An exposed phenylalanine, flanked by a methionine and a cluster of charged side chains, marked the binding site on the target, a low-complexity protein from Cyanophyceae. Every structure and every verdict on binding here came from computation, not from experiment.

Target sequence: MVSLLLLLPSGSTLAANPEDVQKLLTIGECNGCDLSEANLYNFILEGARLSGANLAAAALQGSNLNLARLDKANLQKANLAMVKLQGANLREADLSGANLFTTDLTNADLTGANLKEADLERANLEGANLTNADLRGANLSKVKLTGARLTGAKLTGTIMPDGKGYQPGPSNPIGNPSLSR

Starting minibinder, 75 residues: MKQRKLSELTIEELLINALGALEGYTDPYKKAKKAITKFFDAEDPEEKKKEVEKIKENLKGYPEAKEVLEELDKK

Here is the predicted structure of the unmutated complex.
Amino acid sequence: MVSLLLLLPSGSTLAANPEDVQKLLTIGECNGCDLSEANLYNFILEGARLSGANLAAAALQGSNLNLARLDKANLQKANLAMVKLQGANLREADLSGANLFTTDLTNADLTGANLKEADLERANLEGANLTNADLRGANLSKVKLTGARLTGAKLTGTIMPDGKGYQPGPSNPIGNPSLSR
Amino acid sequence: MKQRKLSELTIEELLINALGALEGYTDPYKKAKKAITKFFDAEDPEEKKKEVEKIKENLKGYPEAKEVLEELDKK
């Protein structure tokens, strides 16, 4: 059974629940599931329903999660390199420490998401909603931000798209929630 | 939900898979990441090709990377 459907790594810590992985792959829905450390790389998971799922340290590189529902998901330290997340719902998701190298987040909703210390180098955030997102310590080198909304985002210690550290300024509206009205 | 085969991936996707295969190895991971970054920065196809060859060399000897290396050799 397990060896024919999924080749899950045997870790010394928590590993994905095989029934939850099979549920996701069969019906495209696994809200609140335990998918921690799951091998989900190069999958077509477009529109997957993963609200509140535990995807900590999951290997998702190269997967297509366009339009996925990932609100409040735990994606801490997940490998999301080159994942397609166009239009995905990532509201209040925890992406702290995640690898988002070259990830496509075009038009994604990252409102209130935790992106502390995430590696977003070369990610595409065009049109993304980062309202109130926590980007402290994140690497945004060479990120595309045209049309992104950053009202209320926290940027202390962030590496900006030009490769330079964030410099807070008095005219910067990022820390002023009244501008989001 | 369907998993794509490595043979279906573009060279860019294979390079990302190569990096993932090295996630347990600090020095080879850093070397591969640096070369992959240079690959994405390069505009000259010959420079891109040189970076791919560096990445392939860095993958040798790592069992987790064997299948990705084989597919990169076909590109």

In the starting model, the binder's N-terminal loop ran along target residues Y41 to L45. Its first helix lay against target Q61, A81, M82 and F101, while its second covered F101 and reached the charged group of D119, E121, R122 and K142. Each step was compared with the parent sequence, the best design up to that point, and substitutions were carried forward only when they improved on it.

Step 1, Q3V in the binder's N-terminal loop, was predicted to destabilize the complex severely. The glutamine had hydrogen-bonded to the backbone of target Y41 and rested against N42 and F43. With valine, no reliable binding mode emerged. A short, branched side chain with no polar group was probably a poor substitute here.

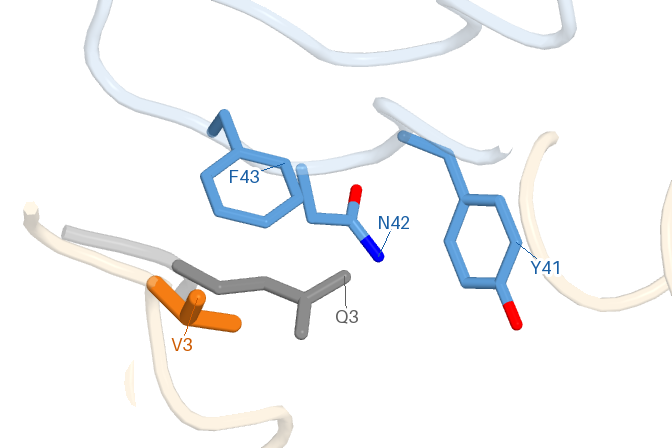
Q3V beside target Y41, N42 and F43, with the old side chain gray, the new one orange and target residues blue. In every panel, a dashed line is a polar contact in that particular model; only those that persist from model to model count as bonds in the text.

In step 2, E12R on the first helix left predicted stability essentially unchanged. The glutamate had leaned on target M82, whereas arginine only grazed it. Tolerance of a charge reversal suggested a peripheral position, and the parent sequence stayed.

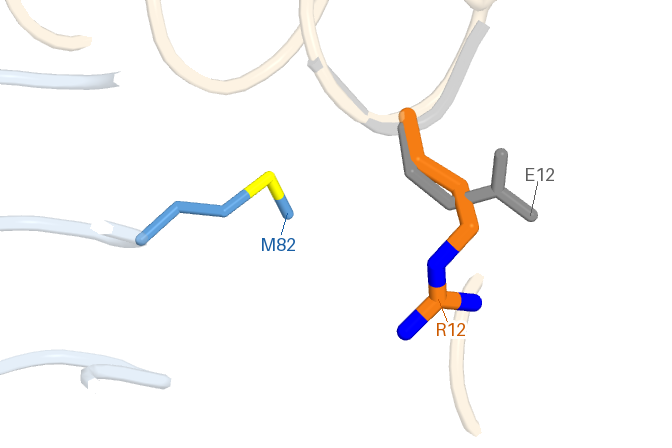
E12R beside target M82.

Step 3 introduced D41Y on the second helix and was predicted to destabilize the complex greatly. Aspartate had formed salt bridges with target R122 and K142. Tyrosine instead hydrogen-bonded to E121 and lay against K142, while binder K33 lost its packing against target F101. The new neutral contacts apparently could not replace the charge pairing.

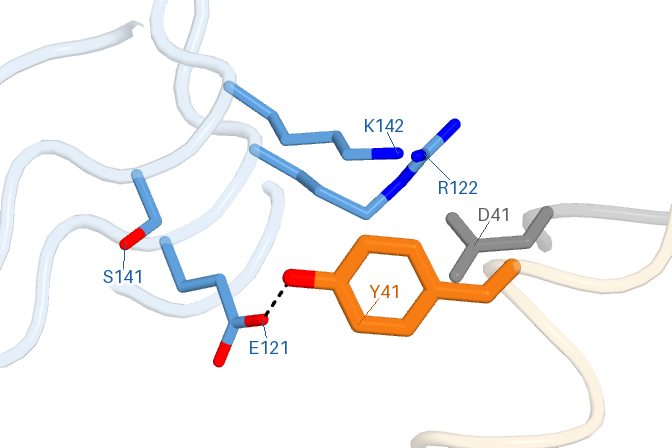
D41Y among target E121, R122, S141 and K142.

Y29R/F40H, also on the second helix, was predicted in step 4 to destabilize the complex. Binder Y29 had only brushed target N99, and arginine found no lasting partner. F40 had nestled among target M82, F101, T102 and R122, with a backbone hydrogen bond to R122; histidine kept only the packing against R122. Lost hydrophobic cover was a plausible cause, though neither substitution was tested alone.

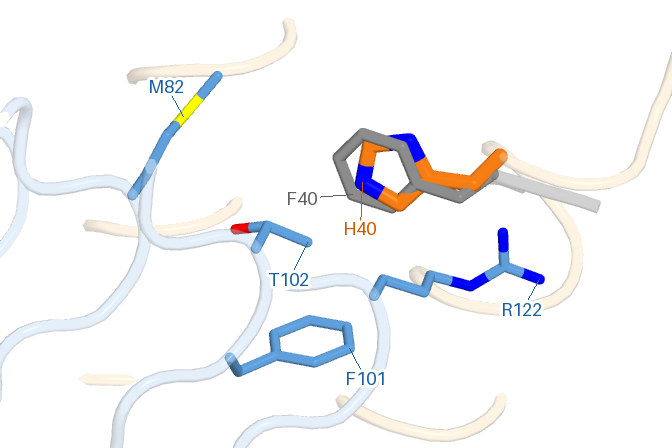
F40H with target M82, F101, T102 and R122.

Step 5 paired loop and first-helix substitutions, Q3F/N17Y, and was predicted to destabilize the complex sharply. The parent sequence had hydrogen bonds from Q3 to the target Y41 backbone and from N17 to target N42. The variant could not be placed with confidence, perhaps because bulky rings had replaced both amides.

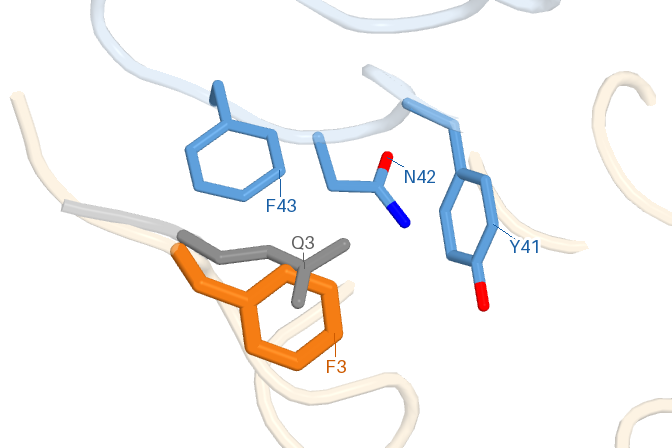
Q3F near target Y41, N42 and F43.

For step 6, Q3W was predicted to destabilize the complex. Like glutamine, tryptophan hydrogen-bonded to the target Y41 backbone and contacted N42 and F43. Its ring NH, a donor that valine lacks, may explain the milder loss than in step 1. The contacts did not show why it fell short of glutamine.

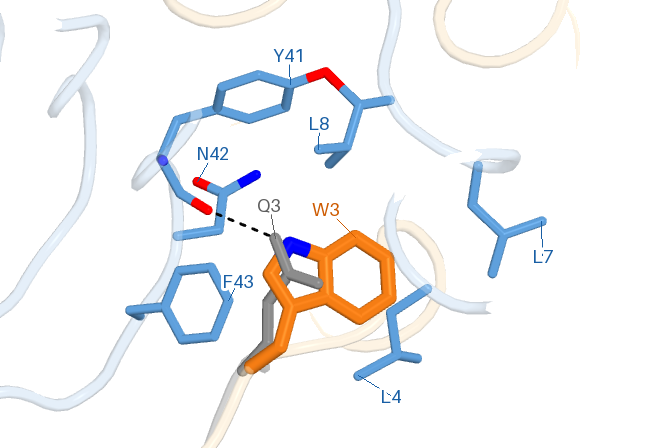
Q3W with target L4, L7, L8, Y41, N42 and F43.

Step 7, N17Q on the first helix, was predicted to stabilize the complex. Glutamine preserved the hydrogen bond to target N42, settled against that residue and added a hydrogen bond to the backbone of target Q61. The extra methylene seemed to give the same amide chemistry a more useful reach. N17Q entered the parent sequence.

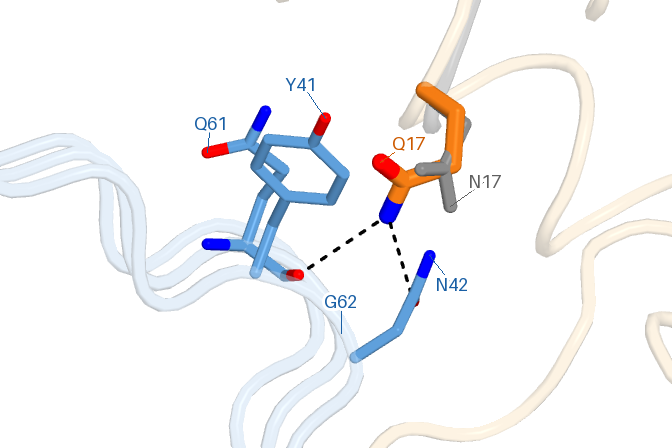
N17Q among target Y41, N42, Q61 and G62.

K2I, in step 8, made no appreciable difference to predicted stability. Either residue at this loop position formed a main-chain hydrogen bond with the backbone of target I44, an interaction that needs no particular side chain. Lysine was retained.

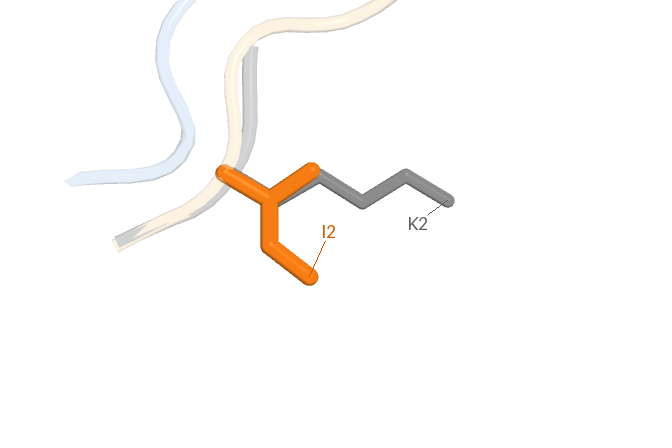
K2I, with no target residue near enough to be drawn.

Step 9 tested R4Y in the same loop, which was predicted to destabilize the complex. The backbone hydrogen bond with target N42 persisted, and tyrosine added packing against target I44. Binder K2 also gained packing with I44, and Q17 gained packing and hydrogen bonding with target Q61. These gains left the result unexplained: a busier interface was not necessarily a better one.

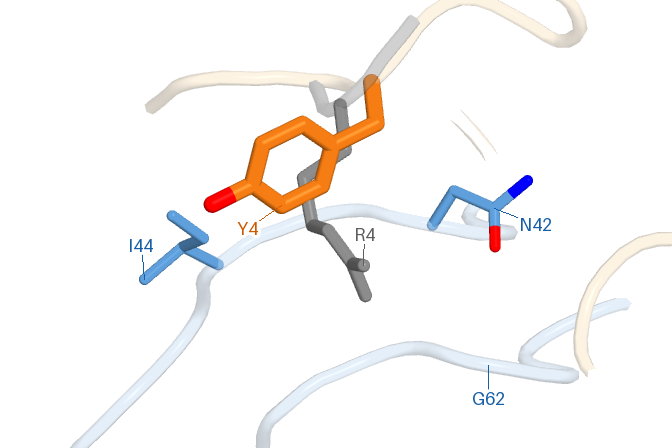
R4Y beside target N42, I44 and G62.

In step 10, M1L/I16Y was predicted to destabilize the complex severely. Binder M1 had lain against target L25 and L45, with a backbone hydrogen bond to L25. I16, on the first helix, had fitted among target Q61, A81, M82 and F101. The variant had no dependable docked arrangement. Tyrosine may have been too large for that patch, but its effect could not be separated from that of M1L.

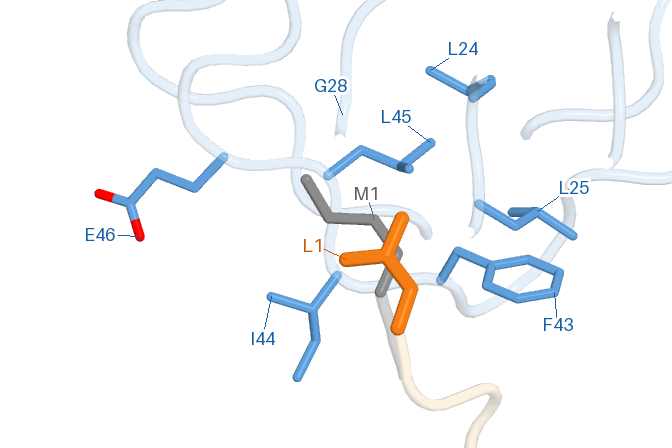
M1L with surrounding target residues, including L24, L25, G28 and L45.

Step 11, T37F/F40L on the second helix, was predicted to destabilize the complex. Threonine had only skimmed target F101 and E121, whereas F37 pressed against E121, R122 and K142. Leucine at binder position 40 kept target R122 but lost M82 and F101. As in step 4, uncovering this hydrophobic pair may have been costly, though the second substitution again confounded the comparison.

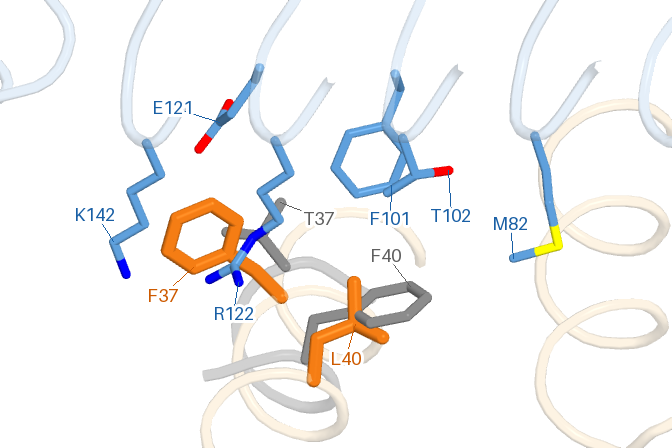
T37F/F40L with target M82, F101, T102, E121, R122 and K142.

R4D followed in step 12 and was predicted to destabilize the complex strongly. The loop's backbone hydrogen bond with target N42 survived, so the contacts offered no explanation. Reversing the charge might have disturbed longer-range electrostatics or the loop's preferred shape.

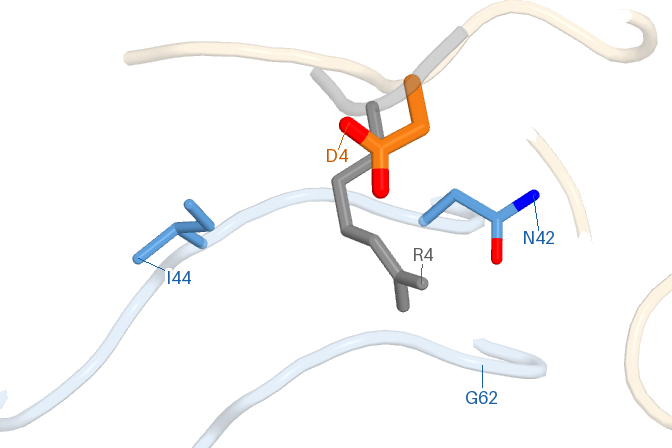
R4D near target N42, I44 and G62.

With R4Q, step 13 was predicted to destabilize the complex. Once more, the backbone bond to target N42 remained. Neutral glutamine and tyrosine both fared worse than arginine, and acidic aspartate much worse, consistent with a preference for positive charge even though no salt bridge was seen.

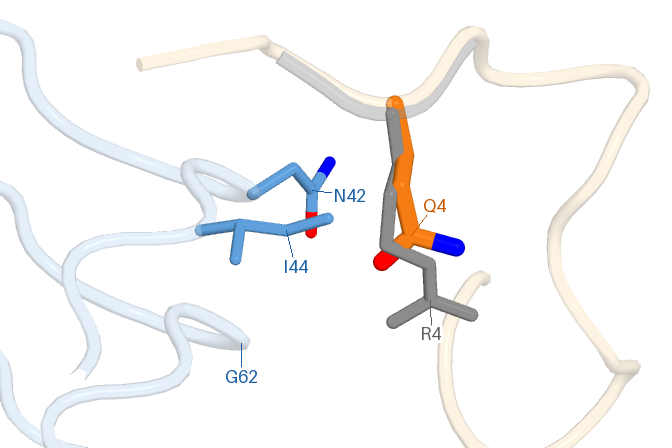
R4Q alongside target N42, I44 and G62.

Step 14 combined R4Y/L6Q in the N-terminal loop and was predicted to destabilize the complex greatly. Tyrosine kept the backbone bond to target N42 and lay against N42 and I44. Binder L6 had lightly touched N42, but glutamine made no persistent contact, and binder E23 lost its packing against target N79. The larger loss than with R4Y alone hinted that leucine helped to position the loop.

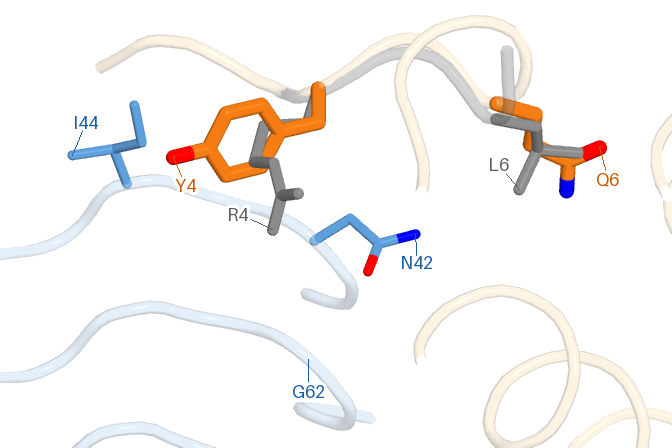
R4Y/L6Q with target N42, I44 and G62.

In step 15, E13N/I16L on the first helix was predicted to destabilize the complex drastically. Both original residues had contacted target M82, with I16 also meeting Q61, A81 and F101. Modelling gave no trustworthy placement for the variant. The patch may have required isoleucine's particular branching, or asparagine may have weakened the helix; the paired substitution could not distinguish these possibilities.

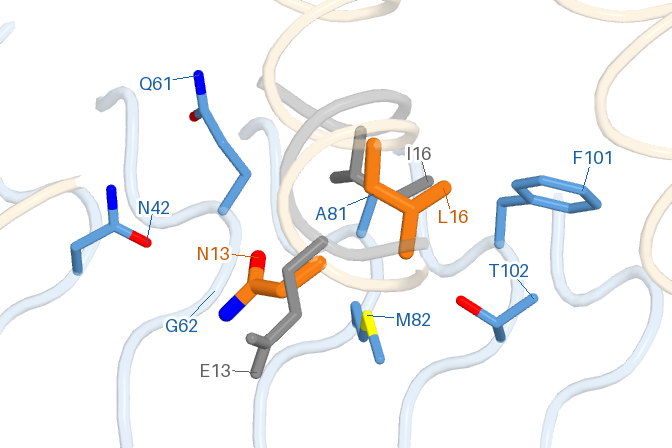
E13N/I16L with target residues including Q61, A81, M82 and F101.

Step 16, L9R/E23W at two loop positions, was predicted to destabilize the complex heavily. Arginine preserved leucine's contact with target N42. Tryptophan rested on target N79 and N99 but gave up glutamate's hydrogen bond to N79. Elsewhere, binder Q17 gained contact with target Y41 but lost its bond to the Q61 backbone, and binder I16 lost Q61 too, suggesting that the first helix had shifted.

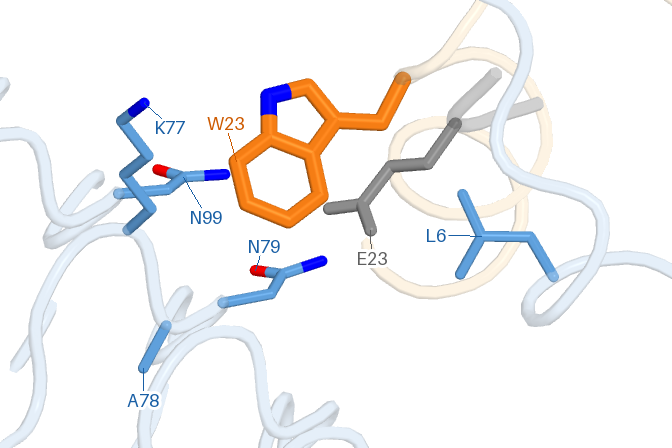
E23W with target L6, K77, A78, N79 and N99.

G20A/T37N, with one substitution on each helix, was predicted in step 17 to stabilize the complex. Glycine had scarcely reached target Q61 and N79, whereas alanine sat against Q61. In place of threonine's glancing contacts, N37 lay against target F101 and hydrogen-bonded to R122 through both backbone and side chain. Binder E23 lost its packing against target N79 but kept the hydrogen bond. Alanine's gap-filling, helix-favoring methyl group and asparagine's polar contacts could each have helped, and both were carried forward.

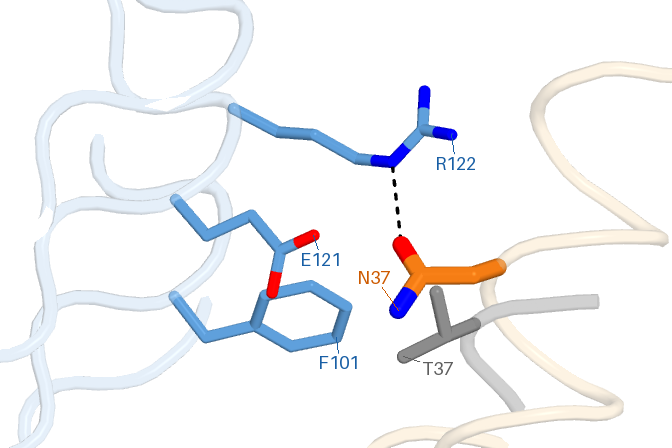
T37N beside target F101, E121 and R122.

The best design overall carried N17Q/G20A/T37N, and its complex was confidently modelled and predicted to be far more stable than the starting one.

Final sequence: MKQRKLSELTIEELLIQALAALEGYTDPYKKAKKAINKFFDAEDPEEKKKEVEKIKENLKGYPEAKEVLEELDKK

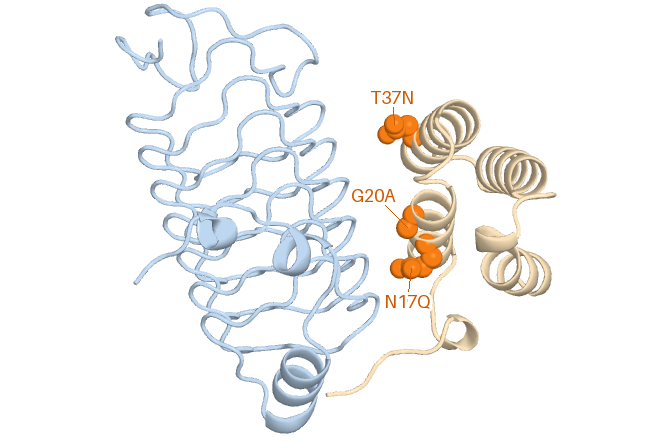
The whole final complex, with the target pale blue, the binder pale orange and the side chains that differ from the start as orange spheres.

Against this target, the predictions favored hydrophobic cover over target M82 and F101, surrounded by well-fitted polar contacts. Binder I16 and aromatic F40 spanned both residues, supported by L19 and I36 on F101. Around them, the favored binder had glutamine at 17 to link target N42 with the Q61 backbone and, tested only as a pair, small alanine at 20 and hydrogen-bonding asparagine at 37. Charges were complementary, with binder D41 facing target R122 and K142, and binder K33 facing target D119 and E121. The binder's N-terminal loop paired with the target backbone and did best with glutamine at 3 and arginine at 4, while positions 2 and 12 tolerated the substitutions tried.

The predictions argued against losing the side-chain hydrogen-bond donor at binder position 3, the positive charge at 4 or the acid at 41. Less directly, since the evidence came from paired substitutions, they also discouraged replacing L6, I16 or F40. Every variant that introduced a large aromatic side chain fared worse, even when it added contacts; the predicted gains came from small adjustments of reach and fit.